# Tuning an antibody against YcfA-like protein

The target is YcfA-like protein, whose residues appear without a prefix: MSNIPAVTGKKMISALKKAGFIVARVKGSHHFLIHSDGRRTVIPVHGKETIGKGLFAQILRDCELTVNEFIDLL

The starting antibody Fv, numbered sequentially along its heavy (H:) and light (L:) chains, is: VH: QVQLVQSGAEVKKPGASVKVSCKASGYNFKGDAIHWVRQAPGQGLEWMGWIVALFNRKNYAQKVQGRVTMTADTSTSTAYMDLRSLRSDDTAVYYCARLDFLTFEYVWGQGTTVTVSS VL: DIVMTQTPLSLSVTPGQPASISCKSSQSLGANSGFHYLYWYLQKPGQPPQLLIYEASNRASGVPDRFSGSGSGTDFTLKISRVEAEDVGIYYCMQSLRSRSTFGQGTKVEIK

The two are predicted to dock like this:
């Protein structure tokens, strides 16, 4: 399926927190997220801009989530 | 206040199984990993694996792969570690641990002593 | 799995003097995107381990500033600027690269 949700960095972080990720640190717009099982990702937050499709896919790969699992966190 | 409370000490014979429980309180149990670590008498720490109840994620240390099953019951906020085909070198204190989101540090259970002897 | 090697395995320190513990990994723990997969724990006698340092250099909450961590790649160091009696115990480094953890052998710290 090519129907990737349009989400901001802030909304993506909020969804990932429901999956147990926490923000370990912030450097500029880059929010570094970690999970206690060892998963890691970096999410840029630029106001109301949505995450591009390529970065969205990479973040889901880092988090080992399917699109459907991510949608369940929204 | 985050706490991890483990089941009591167990004495088992070689070949038996043991199931240690770890009841968590004071946080979002479903999304956080629970790690299991053991320590044999006079030895260092040995990581055994982790479980995340959300989406049923698990990972086991190679040394115990095939003999361990980790489960979680979100209705009781309790994680379990089941170790089968026990050997005398499985004698250890078994700990559960998790990351505390308020302090960014891991919280450890009090430990469960498992003794395997004939 | 990644092998973690600590040196020394035992350390006897005069109170108030510094201590340094080395931890070396068999593979680089260098981070994609700046993450460091290295942790330090202290296990005091009769207690479960407690976290001292996360991400190689960050002190956990409540850890005194006499403890500091440094390093990257394969070489990491824990320093105690002035060892106190309460610092006795066994210190472990741990890595968590690729969602799999291994501990170093431990370094026993004692007061002379």
């Amino acid at each position: 399926m090519s129907n990737i949700p349009a989400v901001t960095g802030k909304k993506m972080i909020s969804a990932l927190k429901k999956a147990g990720f926490i923000v370990a640190r912030v450097k500029g717009s880059h929010h570094f997220l970690i999970h206690s099982d060892g998963r890691r990702t970096v999410i840029p937050v630029h106001g109301k801009e949505t995450i591009g499709k390529g970065l969205f896919a990479q973040i889901l790969r880092d988090c080992e989530l399917t699109v459907n699992e991510f949608i369940d966190l929204l | 206040q985050v706490q991890l409370v483990q089941s009591g000490a167990e004495v088992k014979k070689p070949g038996a199984s043991v199931k240690v429980s770890c009841k968590a309180s004071g946080y979002n149990f479903k999304g956080d990993a629970i790690h299991w670590v053991r320590q044999a008498p006079g030895q260092g720490l040995e990581w055994m694996g982790w479980i995340v109840a959300l989406f049923n994620r698990k990972n086991y240390a190679q040394k115990v792969q095939g003999r361990v099953t980790m489960t979680a019951d979100t209705s009781t906020s309790t994680a379990y570690m089941d170790l089968r085909s026990l050997r005398s070198d499985d004698t250890a204190v078994y700990y559960c641990a998790r990351l505390d989101f308020l302090t960014f540090e891991y919280v450890w259970g009090q430990g469960t002593t498992v003794t395997v002897s004939s | 799995d990644i092998v973690m090697t600590q040196t020394p395995l035992s350390l006897s320190v005069t109170p108030g003097q510094p201590a340094s513990i080395s931890c070396k990994s068999s593979q680089s723990l260098g981070a994609n995107s700046g993450f460091h997969y290295l942790y330090w724990y202290l296990q005091k006698p009769g207690q479960p381990p407690q976290l001292l340092i996360y991400e190689a250099s960050n002190r956990a909450s409540g850890v005194p500033d006499r403890f500091s961590g440094s390093g990257s790649g394969t070489d990491f160091t824990l320093k105690i600027s002035r060892v106190e009696a309460e610092d006795v115990g066994i210190y472990y480094c741990m890595q968590s690269l690729r969602s799999r953890s291994t501990f170093g052998q431990g370094t026993k710290v004692e007061i002379k």

However plausible they look, all the structures and binding effects here are computed predictions, not measurements.

## Design 1: H:Leu99 to Tyr

H:Leu99, in CDR-H3, rests against the target's Ser36. What happens to predicted affinity when it becomes Tyr?

It holds steady, so the starting antibody remains the working design. The tyrosine only grazes Ser36, and its larger ring appears to add nothing useful.

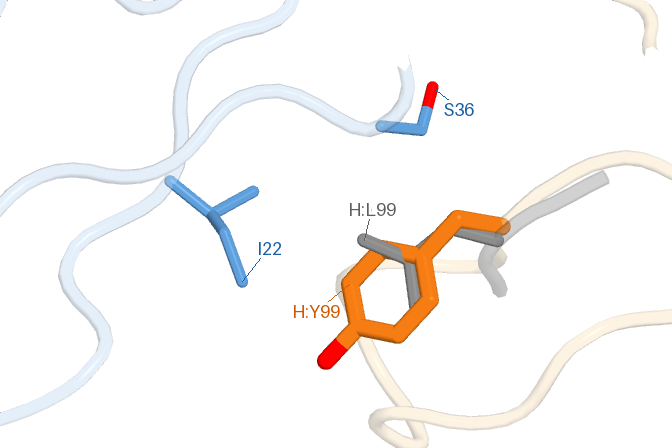
H:Leu99 to Tyr near Ile22 and Ser36, with the old side chain gray, the new one orange and target residues blue. The close-ups each come from a single predicted structure, whose polar contacts are dashed; a bond that most other predictions lack is treated as absent in the text.

## Design 2: H:Leu54 to Tyr, H:Phe55 to Tyr and L:Ser99 to Gly

In CDR-H2, H:Leu54 touches Ala19, while H:Phe55 lies against Leu65 and Glu69. In CDR-L3, L:Ser99 hydrogen-bonds to the Asp37 backbone. With Tyr at both heavy-chain positions and Gly at the light-chain one, would predicted binding suffer?

Yes, severely, and the set is dropped. The variant cannot be placed reliably on the target. Added hydroxyls may disturb a hydrophobic patch, and glycine has no side chain to hydrogen-bond with, but no single substitution can be blamed.

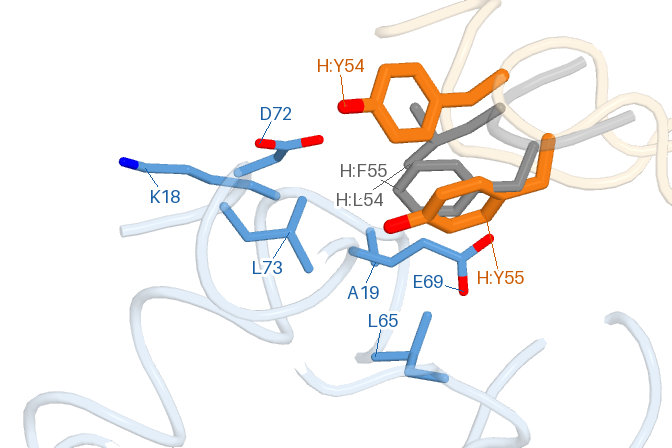
H:Leu54 to Tyr and H:Phe55 to Tyr, laid onto the earlier pose near Ala19, Leu65, Glu69 and Leu73.

## Design 3: H:Arg57 to Asn

H:Arg57, in CDR-H2, forms salt bridges with Asp37 and Glu64 while lying against the like-charged Arg39. Is Asn a neutral replacement?

No, it is predicted to be highly detrimental, and Arg stays. No dependable bound structure emerges. Short and uncharged, asparagine probably cannot engage these acidic residues as arginine does.

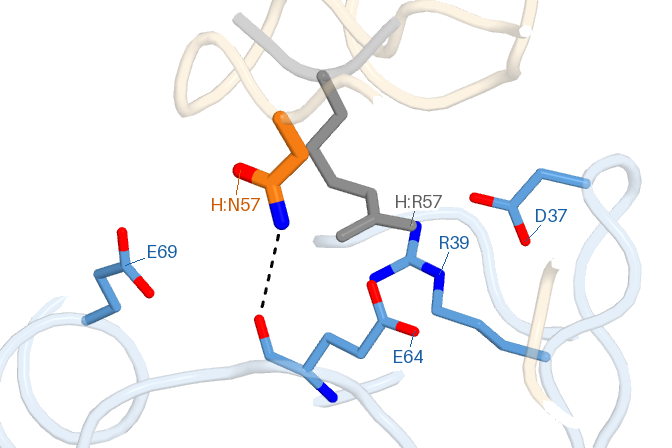
H:Arg57 to Asn, with Asp37, Arg39, Glu64 and Glu69.

## Design 4: L:Tyr39 to Gln

L:Tyr39, in CDR-L1, hydrogen-bonds to Arg40. Would a Gln variant bind more weakly than the working design, or more strongly?

Probably neither: the predictions are roughly equal, and Tyr stays. Glutamine makes no lasting target contact, which suggests that the original hydrogen bond contributes little.

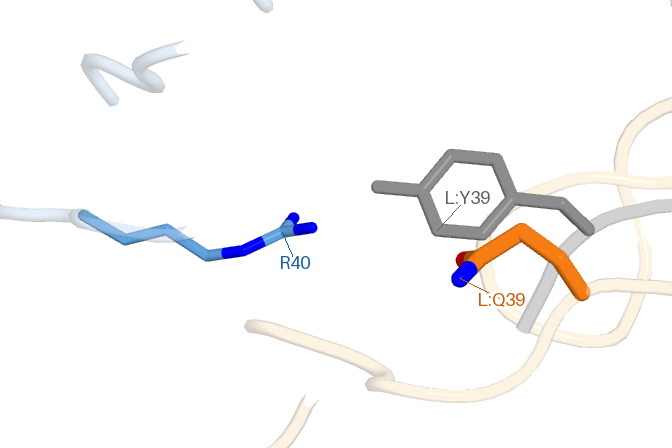
L:Tyr39 to Gln, shown with Arg40.

## Design 5: L:Ser99 to Thr

L:Ser99 offers its hydroxyl to the backbone of Asp37. Is the Thr variant predicted to be the better binder?

Yes, and it becomes the working design. Threonine trades that hydrogen bond for packing along Asp37, Gly38 and Arg39. Its extra methyl group likely improves the fit where the target's loop runs into a strand.

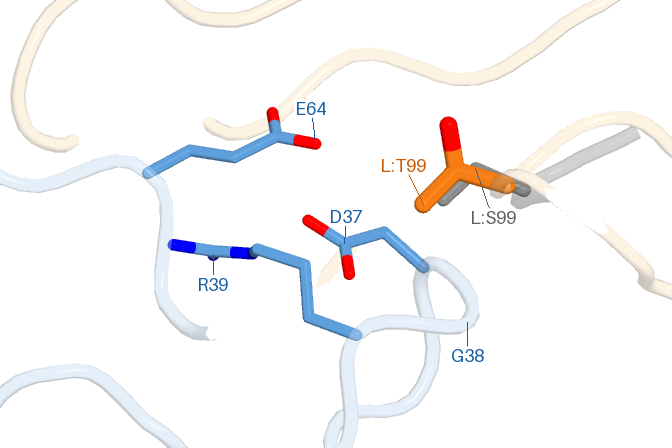
L:Ser99 to Thr beside Asp37, Gly38 and Arg39.

## Design 6: H:Arg57 to Lys

H:Arg57 now lies against Arg39 and Glu64, forming a salt bridge with the latter. How does modelled affinity respond to Lys?

It falls, so Arg is retained. Lysine hydrogen-bonds to the Glu64 backbone and pairs with Glu69, but gives up the packing against Arg39 and Glu64. In this setting, positive charge alone seems unable to replace arginine's broad, flat tip.

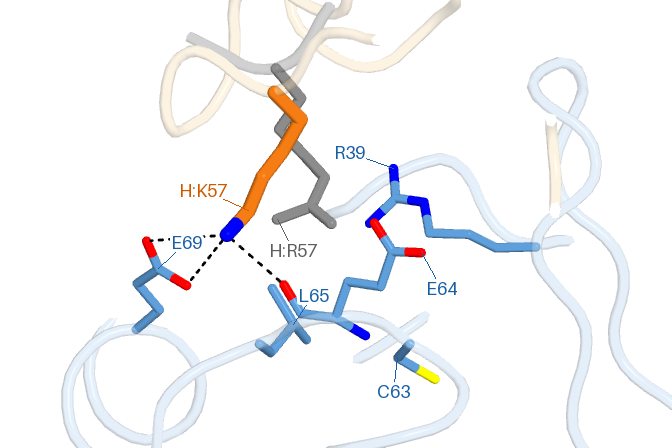
H:Arg57 to Lys among Arg39, Glu64 and Glu69.

## Design 7: H:Val52 to His

H:Val52, in CDR-H2, nestles against the target's His35 and Asp37. Would binding suffer with His in its place?

Yes, the predicted loss is large, and Val stays. The variant has no trustworthy placement on the target. A plausible reason is that the imidazole ring is too bulky for the space valine fills.

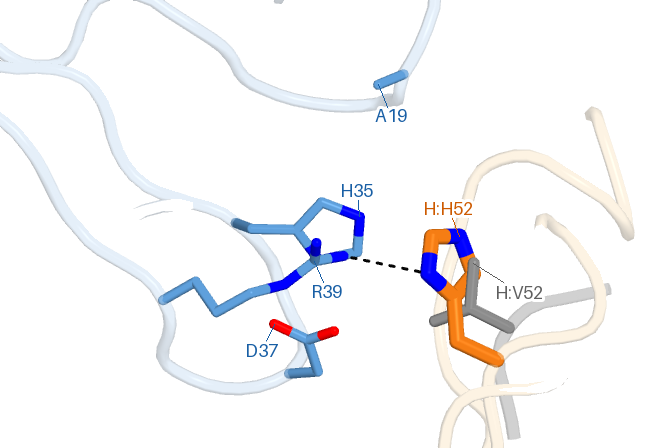
H:Val52 to His, with the target's Ala19, His35, Asp37 and Arg39.

## Design 8: H:Leu102 to Glu

H:Leu102, in CDR-H3, makes a hydrophobic contact with Ile22. Is a change to Glu neutral for binding?

Yes, it is predicted to be neutral, and it is not carried forward. Glutamate finds no steady partner, and H:Phe55 loses touch with Leu73. However, H:Phe104 now meets Ile22, which may compensate.

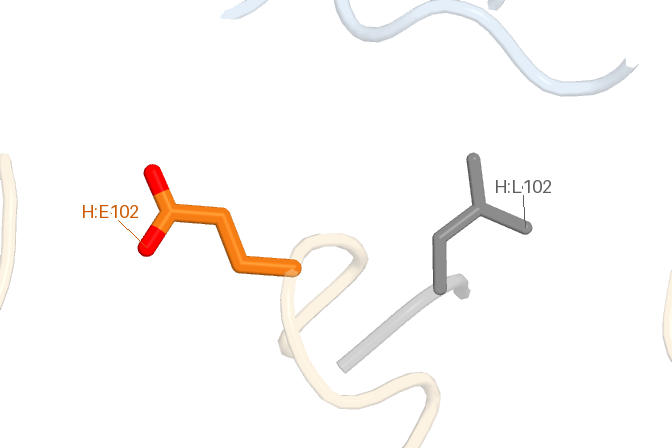
H:Leu102 to Glu, with the old binder laid onto the new pose and no target residue close enough to draw.

## Design 9: H:Gly31 to Ile, L:Ser33 to Asp and L:Phe35 to Tyr

The backbone of H:Gly31, in CDR-H1, hydrogen-bonds to the target's His35. In CDR-L1, L:Ser33 brushes Phe32 and Val42, while L:Phe35 lies across Phe32, Ile34, Arg40, Thr41 and Val42. Is a variant with Ile, Asp and Tyr, respectively, expected to bind more weakly or more strongly?

More strongly, most likely, and all three enter the working design. H:Ile31 keeps the backbone bond and adds packing against Ala19 and Gly20. L:Asp33 forms a salt bridge with Arg25, bonds through its backbone to Lys27 and touches Phe32. L:Tyr35 settles against Arg25.

The neighbours rearrange too. L:Tyr37 gains a hydrogen bond to Arg25 as the L:Gly34 backbone loses one. Arg40 exchanges its bonds with L:Tyr39 and L:Glu55 for bonds to the backbones of L:Ser96 and L:Leu97. Charge pairing and added hydrophobic contact may both help, but their contributions cannot be separated.

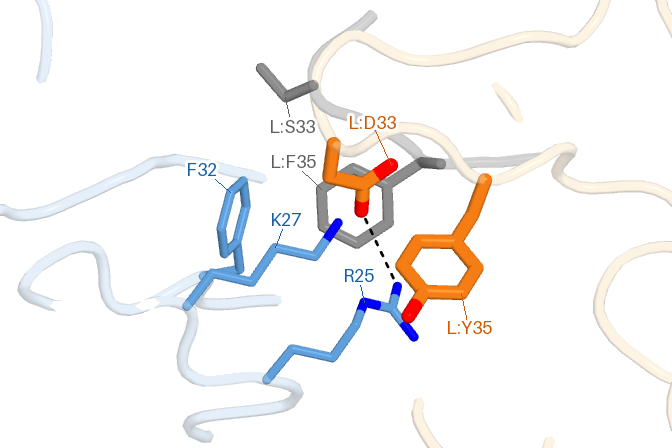
L:Ser33 to Asp and L:Phe35 to Tyr near Arg25, Lys27 and Phe32, with the old binder laid onto the new pose.

## Design 10: H:Val52 to Arg

H:Val52 still sits against the target's His35 and Asp37. Is Arg predicted to make a better binder?

No, a far worse one, and it is discarded. The new arginine pairs with Asp37 but comes close to the positive Arg39. Meanwhile H:Arg57 loses its Asp37 salt bridge and Arg39 packing, and picks up Glu69. As with histidine, bulk is a likely problem, here perhaps compounded by repulsion.

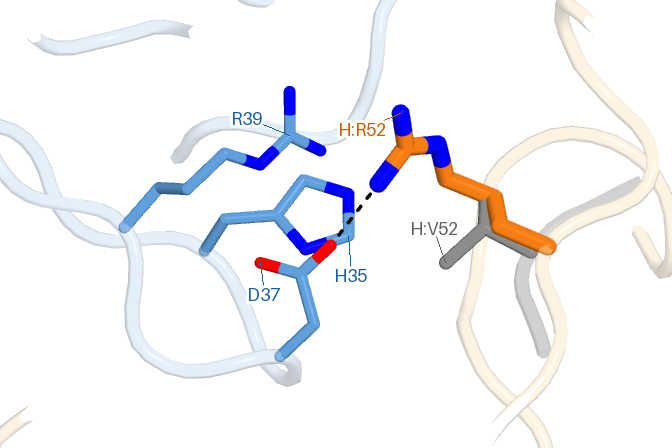
H:Val52 to Arg beside the target's His35, Asp37 and Arg39.

## Design 11: L:Asn32 to Ile

L:Asn32, in CDR-L1, has no consistent contact with the target. What happens to affinity when Ile is introduced?

Computed affinity holds steady, and Asn stays. Isoleucine reaches Val42, but this hydrophobic contact is apparently too minor to matter.

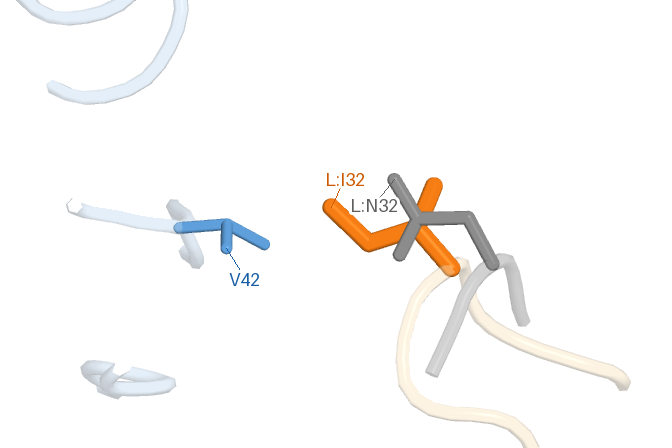
L:Asn32 to Ile next to Val42.

## Design 12: L:Asp33 to Gln

L:Asp33 pairs with Arg25, bonds through its backbone to Lys27 and touches Phe32. Would binding suffer with Gln here?

No, it is predicted to hold, and the working design keeps Asp. Glutamine still touches Phe32 and makes a backbone hydrogen bond to Arg25. The bonds from L:Tyr37 to Arg25 and from L:Ser96 and L:Leu97 to Arg40 disappear, while H:Arg57 gains one to the Glu64 backbone. The salt bridge from L:Asp33 therefore looks replaceable.

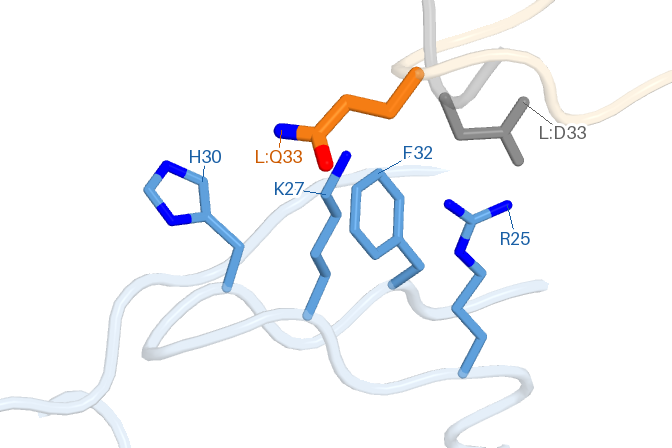
L:Asp33 to Gln, with Arg25, Lys27, His30 and Phe32.

## Design 13: H:Arg57 to Lys

In the current working design, H:Arg57 bridges to both Asp37 and Glu64 and leans on Arg39. Is Lys a neutral change in this setting?

Yes, this time it is predicted to be neutral, though Arg stays. Lysine again engages the Glu64 backbone and Glu69, so its contacts do not explain the difference from design 6. Its cost seems to depend on the surrounding interface.

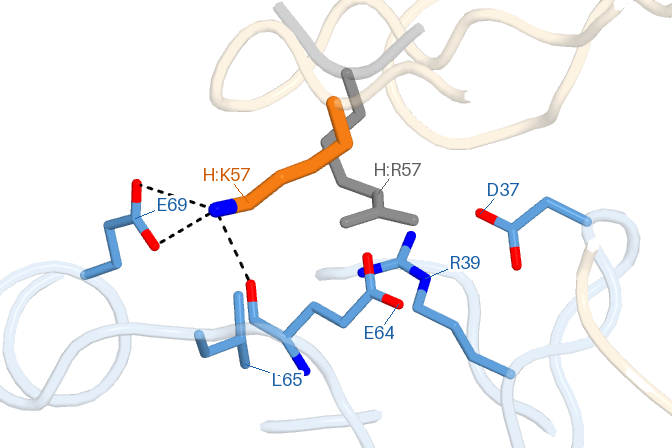
H:Arg57 to Lys, with Asp37, Arg39, Glu64 and Glu69.

## Design 14: L:Leu97 to Val

L:Leu97, in CDR-L3, hydrogen-bonds to Arg40 through its backbone. Would Val weaken or strengthen predicted binding?

It most likely strengthens it, and Val is carried forward. The same backbone bond persists, so the contacts offer no explanation. The smaller, beta-branched side chain might help shape the loop.

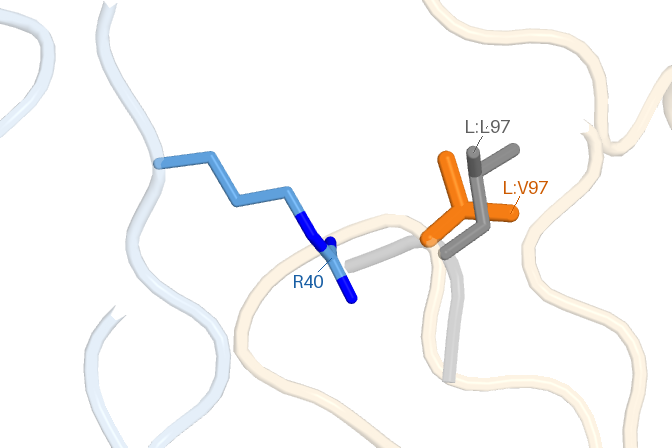
L:Leu97 to Val near Arg40.

## Design 15: L:Thr99 to Leu

L:Thr99 fits along Asp37, Gly38 and Arg39. Is the Leu variant predicted to bind better?

No, it is predicted to be worse, and Thr stays. Leucine keeps only the Arg39 contact. Taken with the serine comparison, this suggests that threonine's compact shape matters more than hydrophobicity alone.

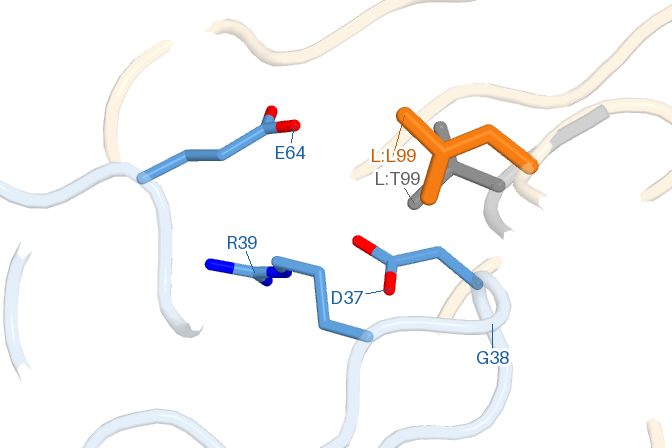
L:Thr99 to Leu beside Asp37, Gly38 and Arg39.

## Design 16: L:Ser101 to Phe

L:Ser101, in CDR-L3, has no stable hold on the target. What does introducing Phe do to affinity?

Predicted affinity rises, and Phe joins the working design. The ring lies against Asp37 and Gly38. Glycine leaves its backbone accessible, so a flat aromatic side chain can plausibly cover surface that serine cannot reach.

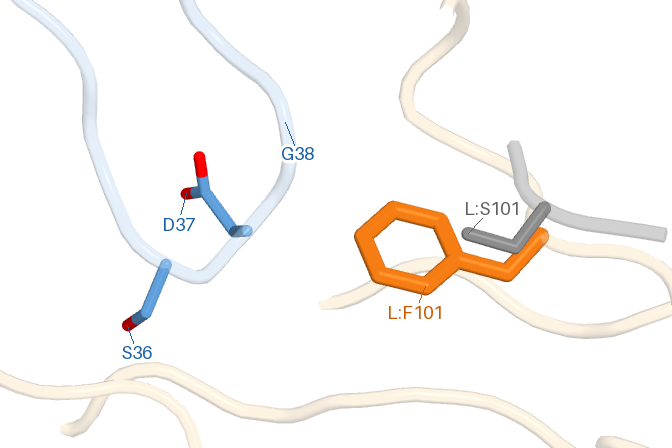
L:Ser101 to Phe, with Ser36, Asp37 and Gly38.

## Design 17: H:Trp50 to Asn

H:Trp50, in CDR-H2, presses against Asp37 and hydrogen-bonds to its backbone. If it became Asn, would binding suffer?

No, modelled binding actually improves, and Asn is kept. Its amide preserves both interactions with much less bulk, perhaps easing crowding around the target's loop. Elsewhere, H:Arg57 loses its Asp37 salt bridge and bonds to the Glu64 backbone, while the L:Asp33 backbone bond to Lys27 reappears.

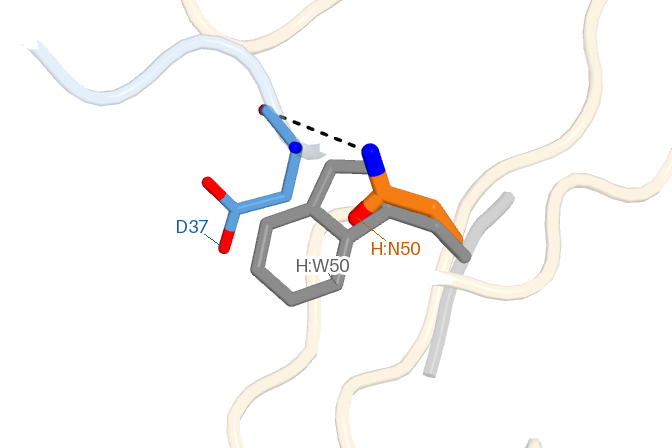
H:Trp50 to Asn next to Asp37.

## Design 18: L:Asn32 to Ile

L:Asn32 now just skims Phe32 and Val42. Is Ile a neutral substitution here?

Yes, predicted binding is about the same, so Asn remains. Isoleucine packs against both residues, while H:Asp32 loses a hydrogen bond to Ser36. As in design 11, extra hydrophobic contact here seems to bring no net benefit.

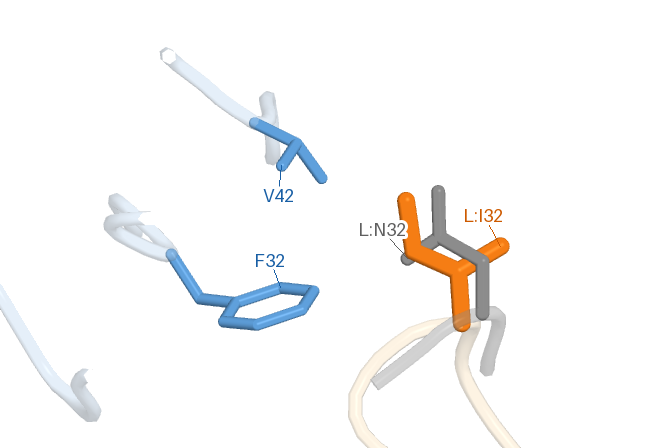
L:Asn32 to Ile beside Phe32 and Val42.

## What this target wants from a binder

The best overall is design 17, predicted to bind far better than the start, with a confidently modelled interface. It carries H:Gly31 to Ile, H:Trp50 to Asn, L:Ser33 to Asp, L:Phe35 to Tyr, L:Leu97 to Val, L:Ser99 to Thr and L:Ser101 to Phe.

Its sequence is: VH: QVQLVQSGAEVKKPGASVKVSCKASGYNFKIDAIHWVRQAPGQGLEWMGNIVALFNRKNYAQKVQGRVTMTADTSTSTAYMDLRSLRSDDTAVYYCARLDFLTFEYVWGQGTTVTVSS VL: DIVMTQTPLSLSVTPGQPASISCKSSQSLGANDGYHYLYWYLQKPGQPPQLLIYEASNRASGVPDRFSGSGSGTDFTLKISRVEAEDVGIYYCMQSVRTRFTFGQGTKVEIK

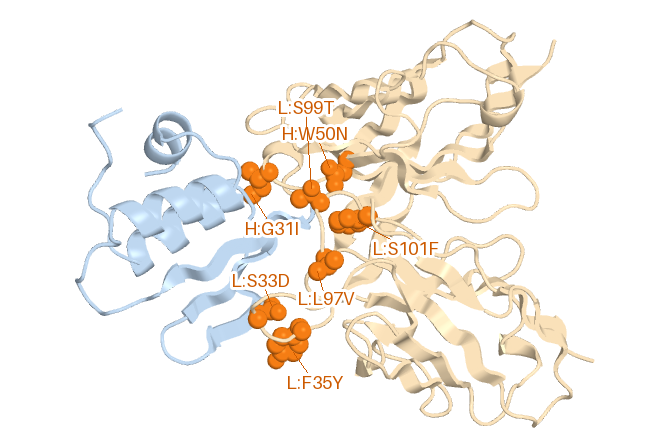
The whole final complex, with the target pale blue, the binder pale orange and side chains that differ from the start as orange spheres.

The predictions favor a close fit around the target's stretch from His35 to Arg40. H:Asp32, H:Ala33 and H:His35 hydrogen-bond to Ser36, while H:Leu99 and H:Phe101 pack against it. Around Asp37 and Gly38, the preferred side chains are a small hydrophobe (H:Val52), a compact hydrogen-bonding group (H:Asn50), a short branched residue (L:Thr99) and an aromatic ring (L:Phe101). L:Val97 is favored over leucine, though it binds Arg40 through its backbone.

On one flank, the modelled interface places hydrophobic H:Ile31 and H:Leu54 against Ala19, and H:Phe55 against Leu65 and Leu73. The acidic Glu64 and Glu69 favor a long, positive partner, with H:Arg57 more dependable than lysine. On the other flank, acidic and tyrosine side chains of the light chain surround Arg25, although glutamine can stand in for L:Asp33.

The predictions argue against bulky replacements for H:Val52, a short neutral residue at H:Arg57, leucine in place of L:Thr99, and the combination of tyrosines at H:54 and H:55 with glycine at L:99. They also give little reason to pursue hydrophobic contact at L:Asn32, whereas matching side-chain size to the loop around Asp37 repeatedly helps.